Client: The target is the zinc finger DksA/TraR C4-type domain-containing protein from Candidatus Moranbacteria.

Target sequence: METKKLEELKKSLQEEKKDLEENLKKIAKPINIQEGDYETSFEDIGTDKNDSATEVDQYTQNLSVESSLEKKLQNVLDALEKIEKGNYGKCEKCGKDIPLERLVANPSARICMDCS

Starting minibinder: SMLERRFEELRRALREGKEMEAVFVMNKMTFTKQLYAIRELRRRDPEAGRLAEALAERKGMGQ

Structure prediction before any mutation:
Amino acid sequence: METKKLEELKKSLQEEKKDLEENLKKIAKPINIQEGDYETSFEDIGTDKNDSATEVDQYTQNLSVESSLEKKLQNVLDALEKIEKGNYGKCEKCGKDIPLERLVANPSARICMDCS
Amino acid sequence: SMLERRFEELRRALREGKEMEAVFVMNKMTFTKQLYAIRELRRRDPEAGRLAEALAERKGMGQ
């Protein structure tokens, strides 16, 4: 893999790490119904604290989102470690190179297309 | 807003069958924003949301 492309993928992973960590901190906060804070905008990711049936739906949605973000962060951190060790871009199941196109689309990919 | 604009761009690209355009729009967003955009599409436009999920699976977002 070209050194310039590897640095671009590393930068992308570092940006994802920061974003994931920031969002996980927001979602992990306890629900505080009595404050009545209202976040109605899609731009705020919709993780606001509401009371009522809407709040129950958002709480359930946030738990599912939290799990997804935690898994993604784990993959991002592992990819960054692999870059430091020099074995980035190898499929964890078969050991073949993961196609560059797949890494461009998902820099934290662990598995090549054939093993997915 | 920027995020709402990308949401509509993604929805339109998916509805028009422009898969490469949809991928480019998704890649302008972080994973977190892509995840929320897909979930919001499922709510507001179930067909576009289903297409977005299928596209995300092909991109490898499910790993």

Consultant: All structures and binding outcomes here are computed predictions, not measurements.

Client: The first round makes the binder replacements M29->Y + T32->D + A37->R. Is the predicted effect on affinity enhancing, neutral or detrimental?

Consultant: The start has no reliable placement on the target, so loop residue M29 and helix 3 residues T32 and A37 have no assignable partners. The predicted effect is detrimental. The variant is not reliably placed either, so contacts cannot explain why. The start remains the working design.

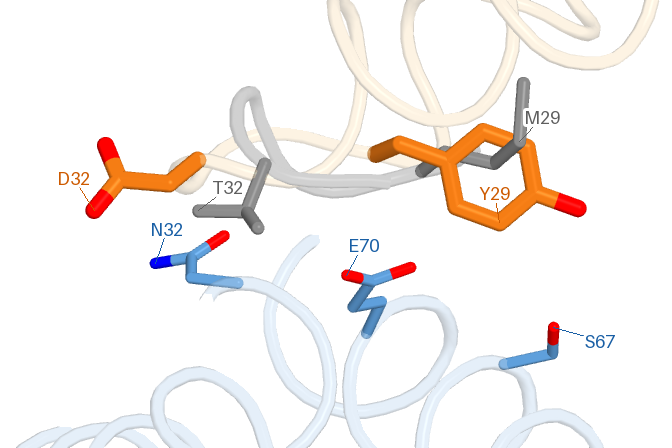
T32->D and M29->Y near target N32, S67 and E70, with the old binder laid onto the new pose; old side chains are gray, new ones orange and target residues blue. These views use one predicted model apiece and draw its polar contacts as dashes; a bond that most other predictions lack is treated as absent in the text.

Client: Which is expected to bind more tightly, M29->Q + Y36->N + M61->I or the working design?

Consultant: The binder's methionines lie in loops and Y36 in helix 3, all without known partners. The working design is expected to bind more tightly. The variant gives up an aromatic ring, but its placement is uncertain and no single replacement can be blamed.

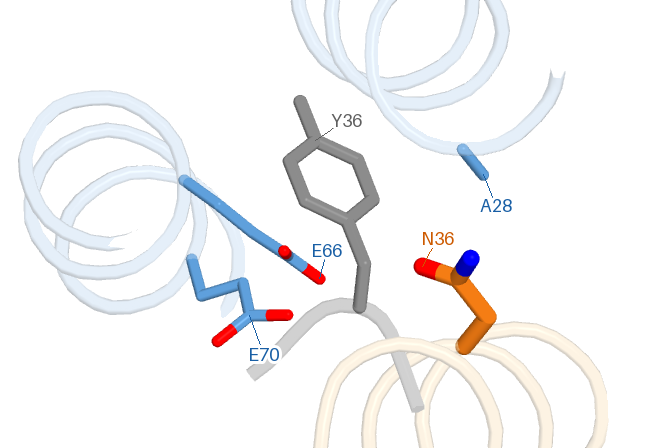
Y36->N near target A28, E66 and E70, with the old binder laid onto the new pose.

Client: How does Y36->F + G60->D + Q63->D alter the modelled interaction?

Consultant: This removes a hydroxyl from helix 3 and puts acids at two loop positions, none with established contacts. The modelled interaction is diminished. No dependable binding mode emerges to explain it.

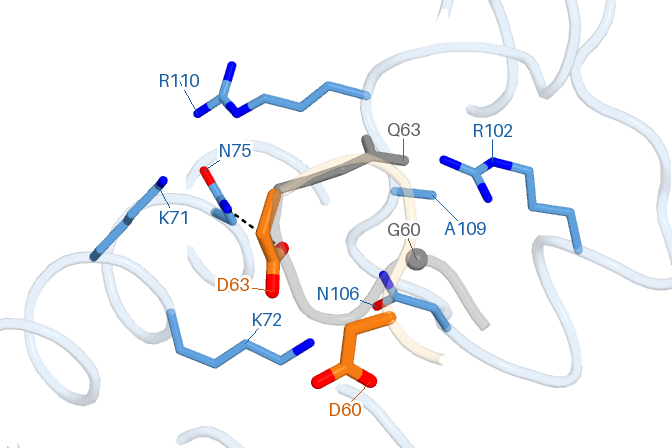
Q63->D and G60->D with target residues including K71, K72, R102 and R110.

Client: How would you classify R58->K?

Consultant: Binder R58 is in helix 4, with no partner I can name. The predicted effect is neutral. Lysine preserves the positive charge, the placement stays unresolved, and the working design keeps arginine.

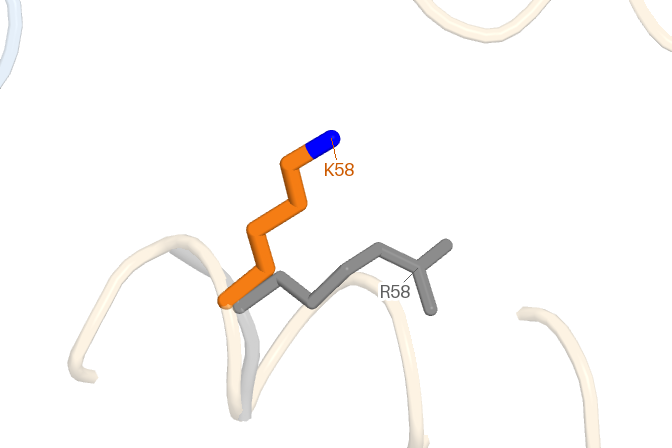
R58->K, with no target residue close enough to draw.

Client: Compare S1->N + T30->R + K59->D with the working design. Which binds more tightly in the predictions?

Consultant: Binder S1 and T30 occupy loops and K59 helix 4, their contacts undetermined. The working design comes out ahead. The variant adds a charge at 30 and reverses one at 59, but without a trustworthy complex I cannot say which matters.

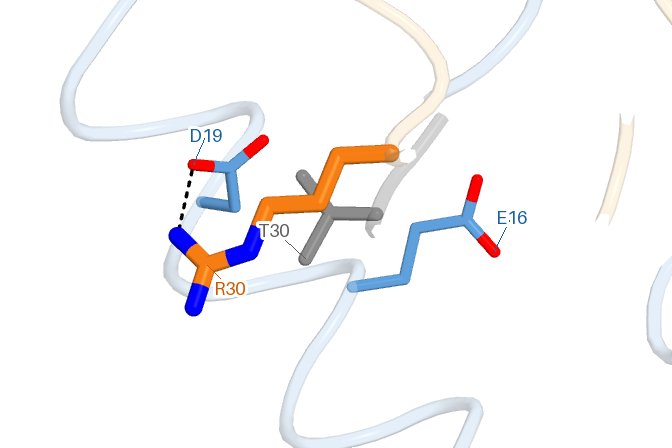
T30->R with target E16 and D19.

Client: What does T32->I do to the interaction?

Consultant: Binder T32 is a small polar residue with no defined partner. The interaction is predicted to weaken. Isoleucine is larger and lacks the hydroxyl, so this position may prefer something small and polar, though there are no reliable contacts to confirm that.

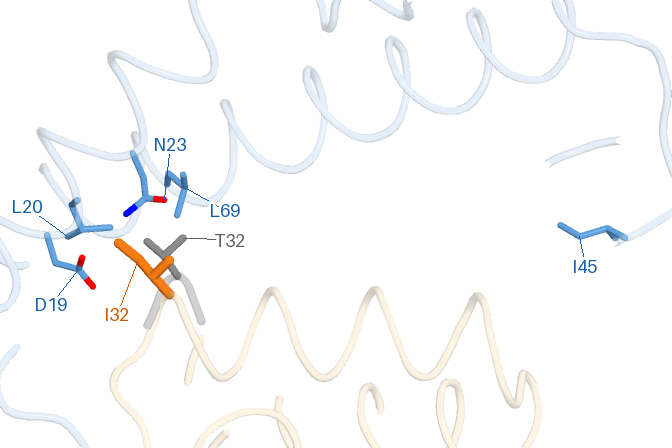
T32->I with target D19, L20, N23, I45 and L69.

Client: Is S1->P + L35->G + R39->H enhancing, neutral or detrimental?

Consultant: These alter the binder's first residue and two in helix 3, again with partners unknown. The prediction is detrimental. Glycine often destabilizes helices, which might contribute, but the variant's uncertain placement offers no explanation.

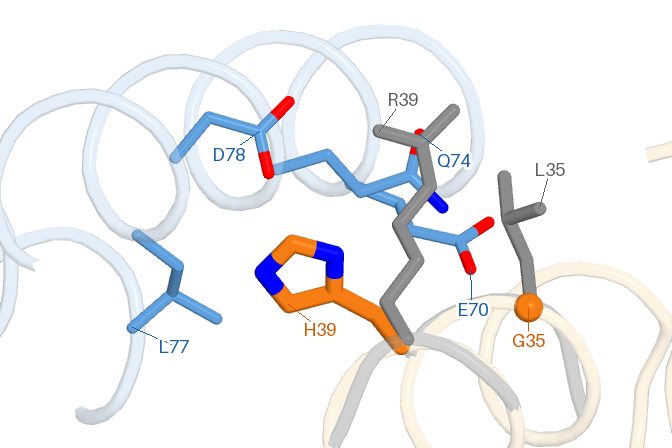
R39->H and L35->G near target E70, Q74, L77 and D78, with the old binder laid onto the new pose.

Client: Which holds the target more tightly, K59->W or the working design?

Consultant: Binder K59 is a flexible, charged residue in helix 4 without assignable contacts. The variant is predicted to bind far more tightly and becomes the working design. The complex is now well defined, with W59 resting against target E101, R102 and M113. The broad indole ring probably anchors the binder by covering the methionine and the nonpolar stems of the charged side chains.

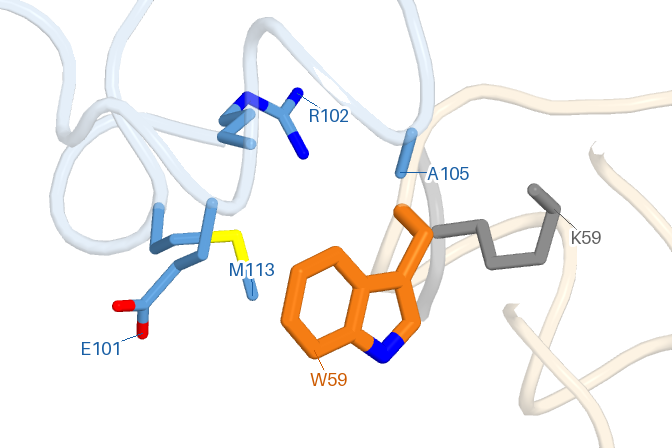
K59->W with target E101, R102, A105 and M113.

Client: How does N27->F + W59->Y + M61->W change the interaction?

Consultant: Binder N27, in helix 2, hydrogen bonds to the backbone of target V104. W59 covers the patch just described, and M61 grazes target A105. The modelled interaction is greatly diminished, so none of these is kept.

F27 only brushes target A105, Y59 skims R102 and A105, and W61 hardly reaches N106. Binder R58 loses its contacts with target R102 and M113, although binder K33 gains a salt bridge to target D19. Losing the tryptophan anchor is a plausible cause, but the added bulk elsewhere could also interfere.

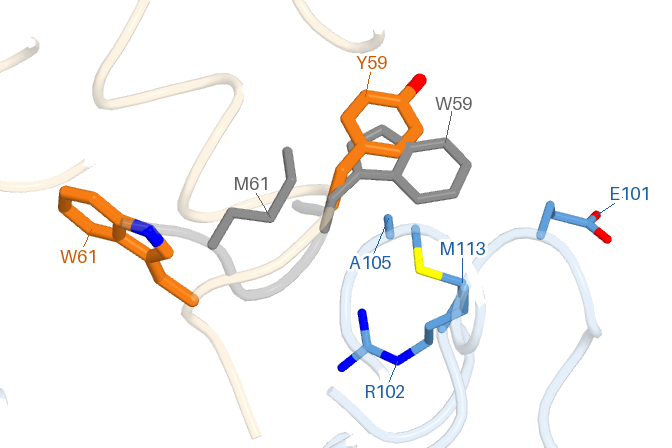
W59->Y and M61->W with target E101, R102, A105 and M113.

Client: How do you classify the effect of F31->D?

Consultant: Binder F31, in helix 3, nestles against target S68, L69 and K72, while its backbone hydrogen bonds to target E16. The predicted effect is strongly detrimental, and F31 stays. The variant no longer has a dependable placement. Aspartate likely cannot replace the ring's packing, and its charge may be unwelcome near target E16.

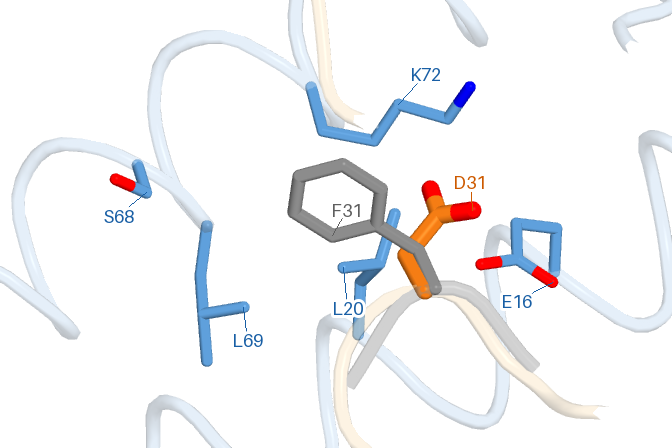
F31->D near target E16, L20, S68, L69 and K72, with the variant laid onto the earlier design's pose.

Client: Between R58->I and the working design, which is the tighter binder?

Consultant: Binder R58 makes a backbone hydrogen bond to target R102 and lies against target M113. The working design is predicted to be tighter. I58 keeps the backbone bond but loses the methionine contact, suggesting that a shorter, branched side chain lacks the necessary reach.

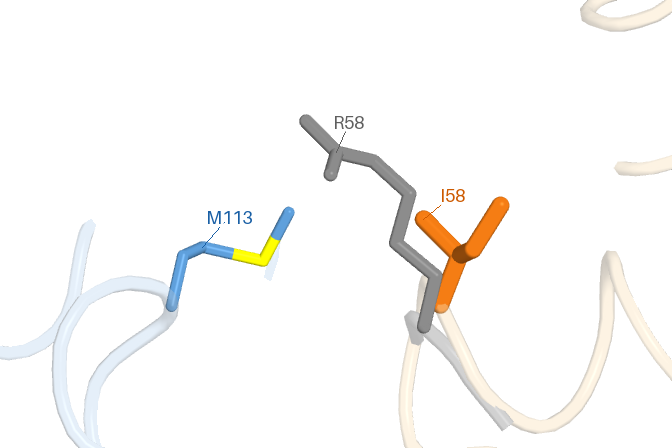
R58->I with target M113.

Client: What happens to the interaction with F31->Y + L35->F + R58->G?

Consultant: Binder F31 and R58 have the contacts just described, and L35 leans on target V65. The computed interaction is much weaker, and the working design stands. The variant has no credible binding mode. An extra hydroxyl at 31, more bulk at 35 or the missing side chain at 58 could each contribute, and this round cannot separate them.

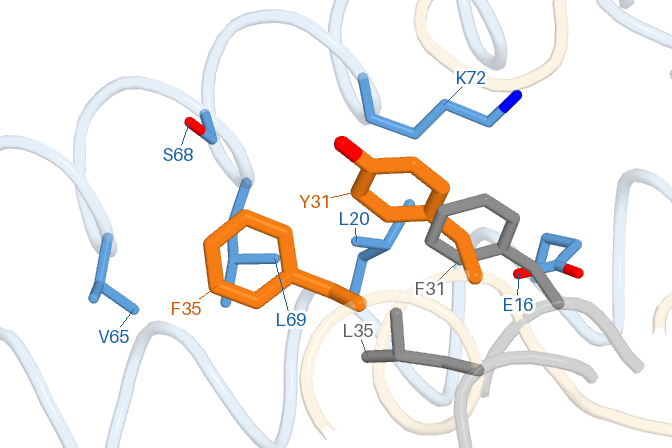
F31->Y and L35->F with target E16, L20, V65, S68, L69 and K72.

Client: Would you call N27->A enhancing, neutral or detrimental?

Consultant: Binder N27 still hydrogen bonds to the backbone of target V104. The predicted effect is enhancing, and A27 joins W59 in the working design. Alanine only lightly touches target V104 and A105, and binder L35 loses its packing against target V65, so the contacts do not explain the gain. Perhaps a small residue that favors helices suits helix 2 better.

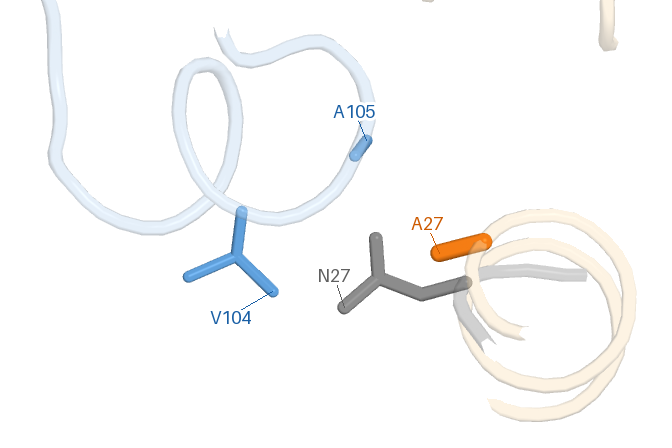
N27->A with target V104 and A105.

Client: On this background, which binds more tightly, R58->K or the working design?

Consultant: Binder R58 retains its backbone bond to target R102 and its packing against M113. Neither is predicted to be tighter; they look equivalent. K58 reproduces those contacts, probably because lysine also offers a long, flexible stem. The working design is unchanged.

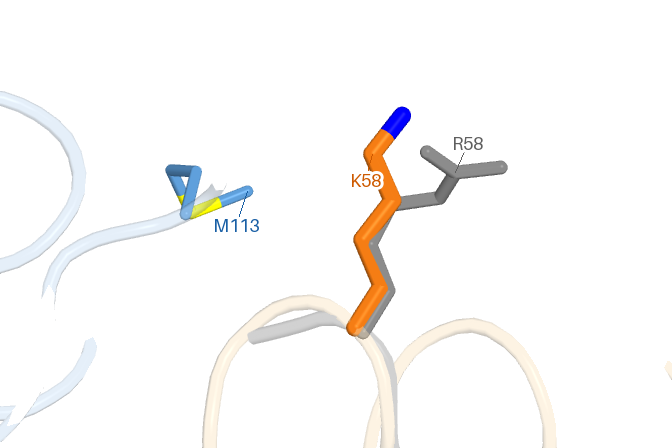
R58->K with target M113.

Client: How does F7->I + T32->S + R58->K alter the interaction?

Consultant: Binder F7, in helix 1, has no persistent target contact. T32 hydrogen bonds to target D19 and sits against N23, while R58 engages target R102 and M113. The modelled interaction is enhanced, and all three replacements are carried forward.

I7 likewise has no steady partner, S32 now hydrogen bonds to target N23, and K58 keeps arginine's contacts. New packing appears between binder V23 and target A105, binder F24 and target V104, and binder F31 and target L20. The smaller serine may let the surfaces settle closer, or I7 may adjust the binder's fold. R58->K alone looks neutral, but neither of the others is isolated.

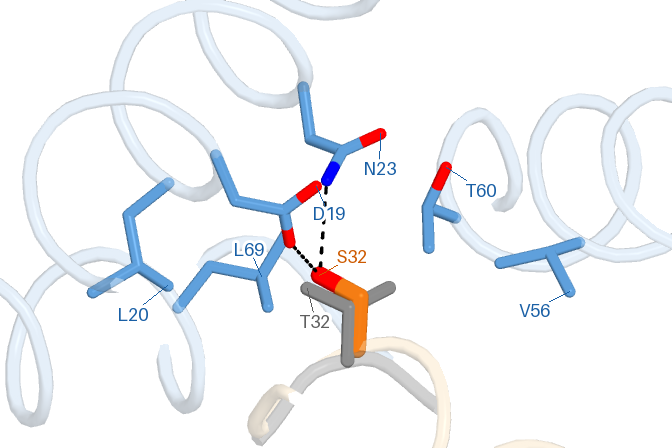
T32->S with target residues including D19, L20 and N23.

Client: And how would you classify E4->D?

Consultant: Binder E4 is in helix 1 and makes no lasting contact with the target. The predicted effect is neutral. D4 makes none either, so shortening this acid presumably changes little. The working design keeps E4.

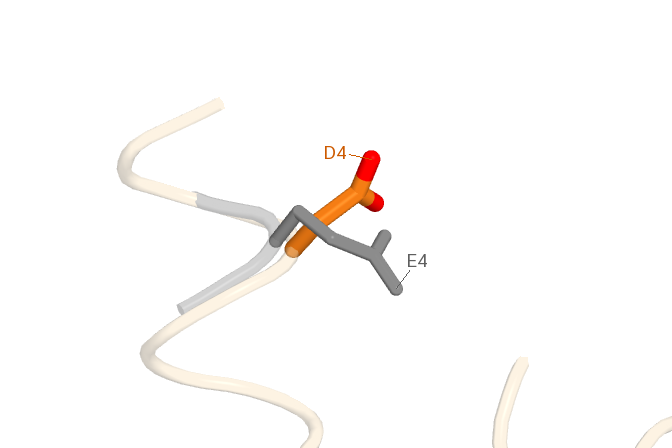
E4->D, with no target residue close enough to draw.

Client: Which design ranks highest overall?

Consultant: The one carrying F7->I + N27->A + T32->S + R58->K + K59->W. It is predicted to bind far better than the start, with a confidently modelled interface.

Final sequence: SMLERRIEELRRALREGKEMEAVFVMAKMTFSKQLYAIRELRRRDPEAGRLAEALAEKWGMGQ

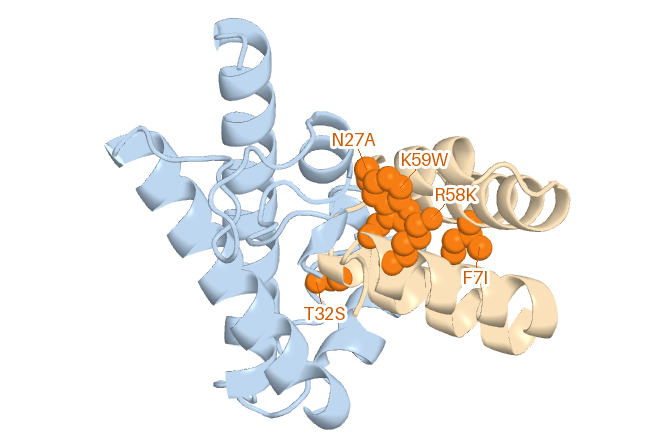
The whole final complex, with the target pale blue, the binder pale orange and side chains that differ from the start as orange spheres.

Client: What does this target want from a binder?

Consultant: The predictions favor two aromatic anchors. One is tryptophan at binder position 59, against target E101, R102, A105 and M113. Beside it, position 58 does best with a long side chain, arginine or lysine, that reaches target M113. Binder V23 and M61 add nonpolar packing against target A105, binder F24 meets target V104, and the backbone of binder G60 hydrogen bonds to target N106.

The other anchor is phenylalanine at binder position 31, against target L20, S68, L69 and K72. Small hydroxyl residues flank it, with T30 hydrogen bonding to target D19 and S32 to target N23, while binder Y36 rests on target Y59. At binder position 27, alanine is preferred to asparagine despite the lost hydrogen bond.

The predictions disfavor aspartate at binder position 31, lysine at 59, and isoleucine at 32 or 58. Tyrosine at either anchor, bulky rings at 27, 35 or 61, and glycine at 58 also deserve caution, though that evidence comes only from combined replacements.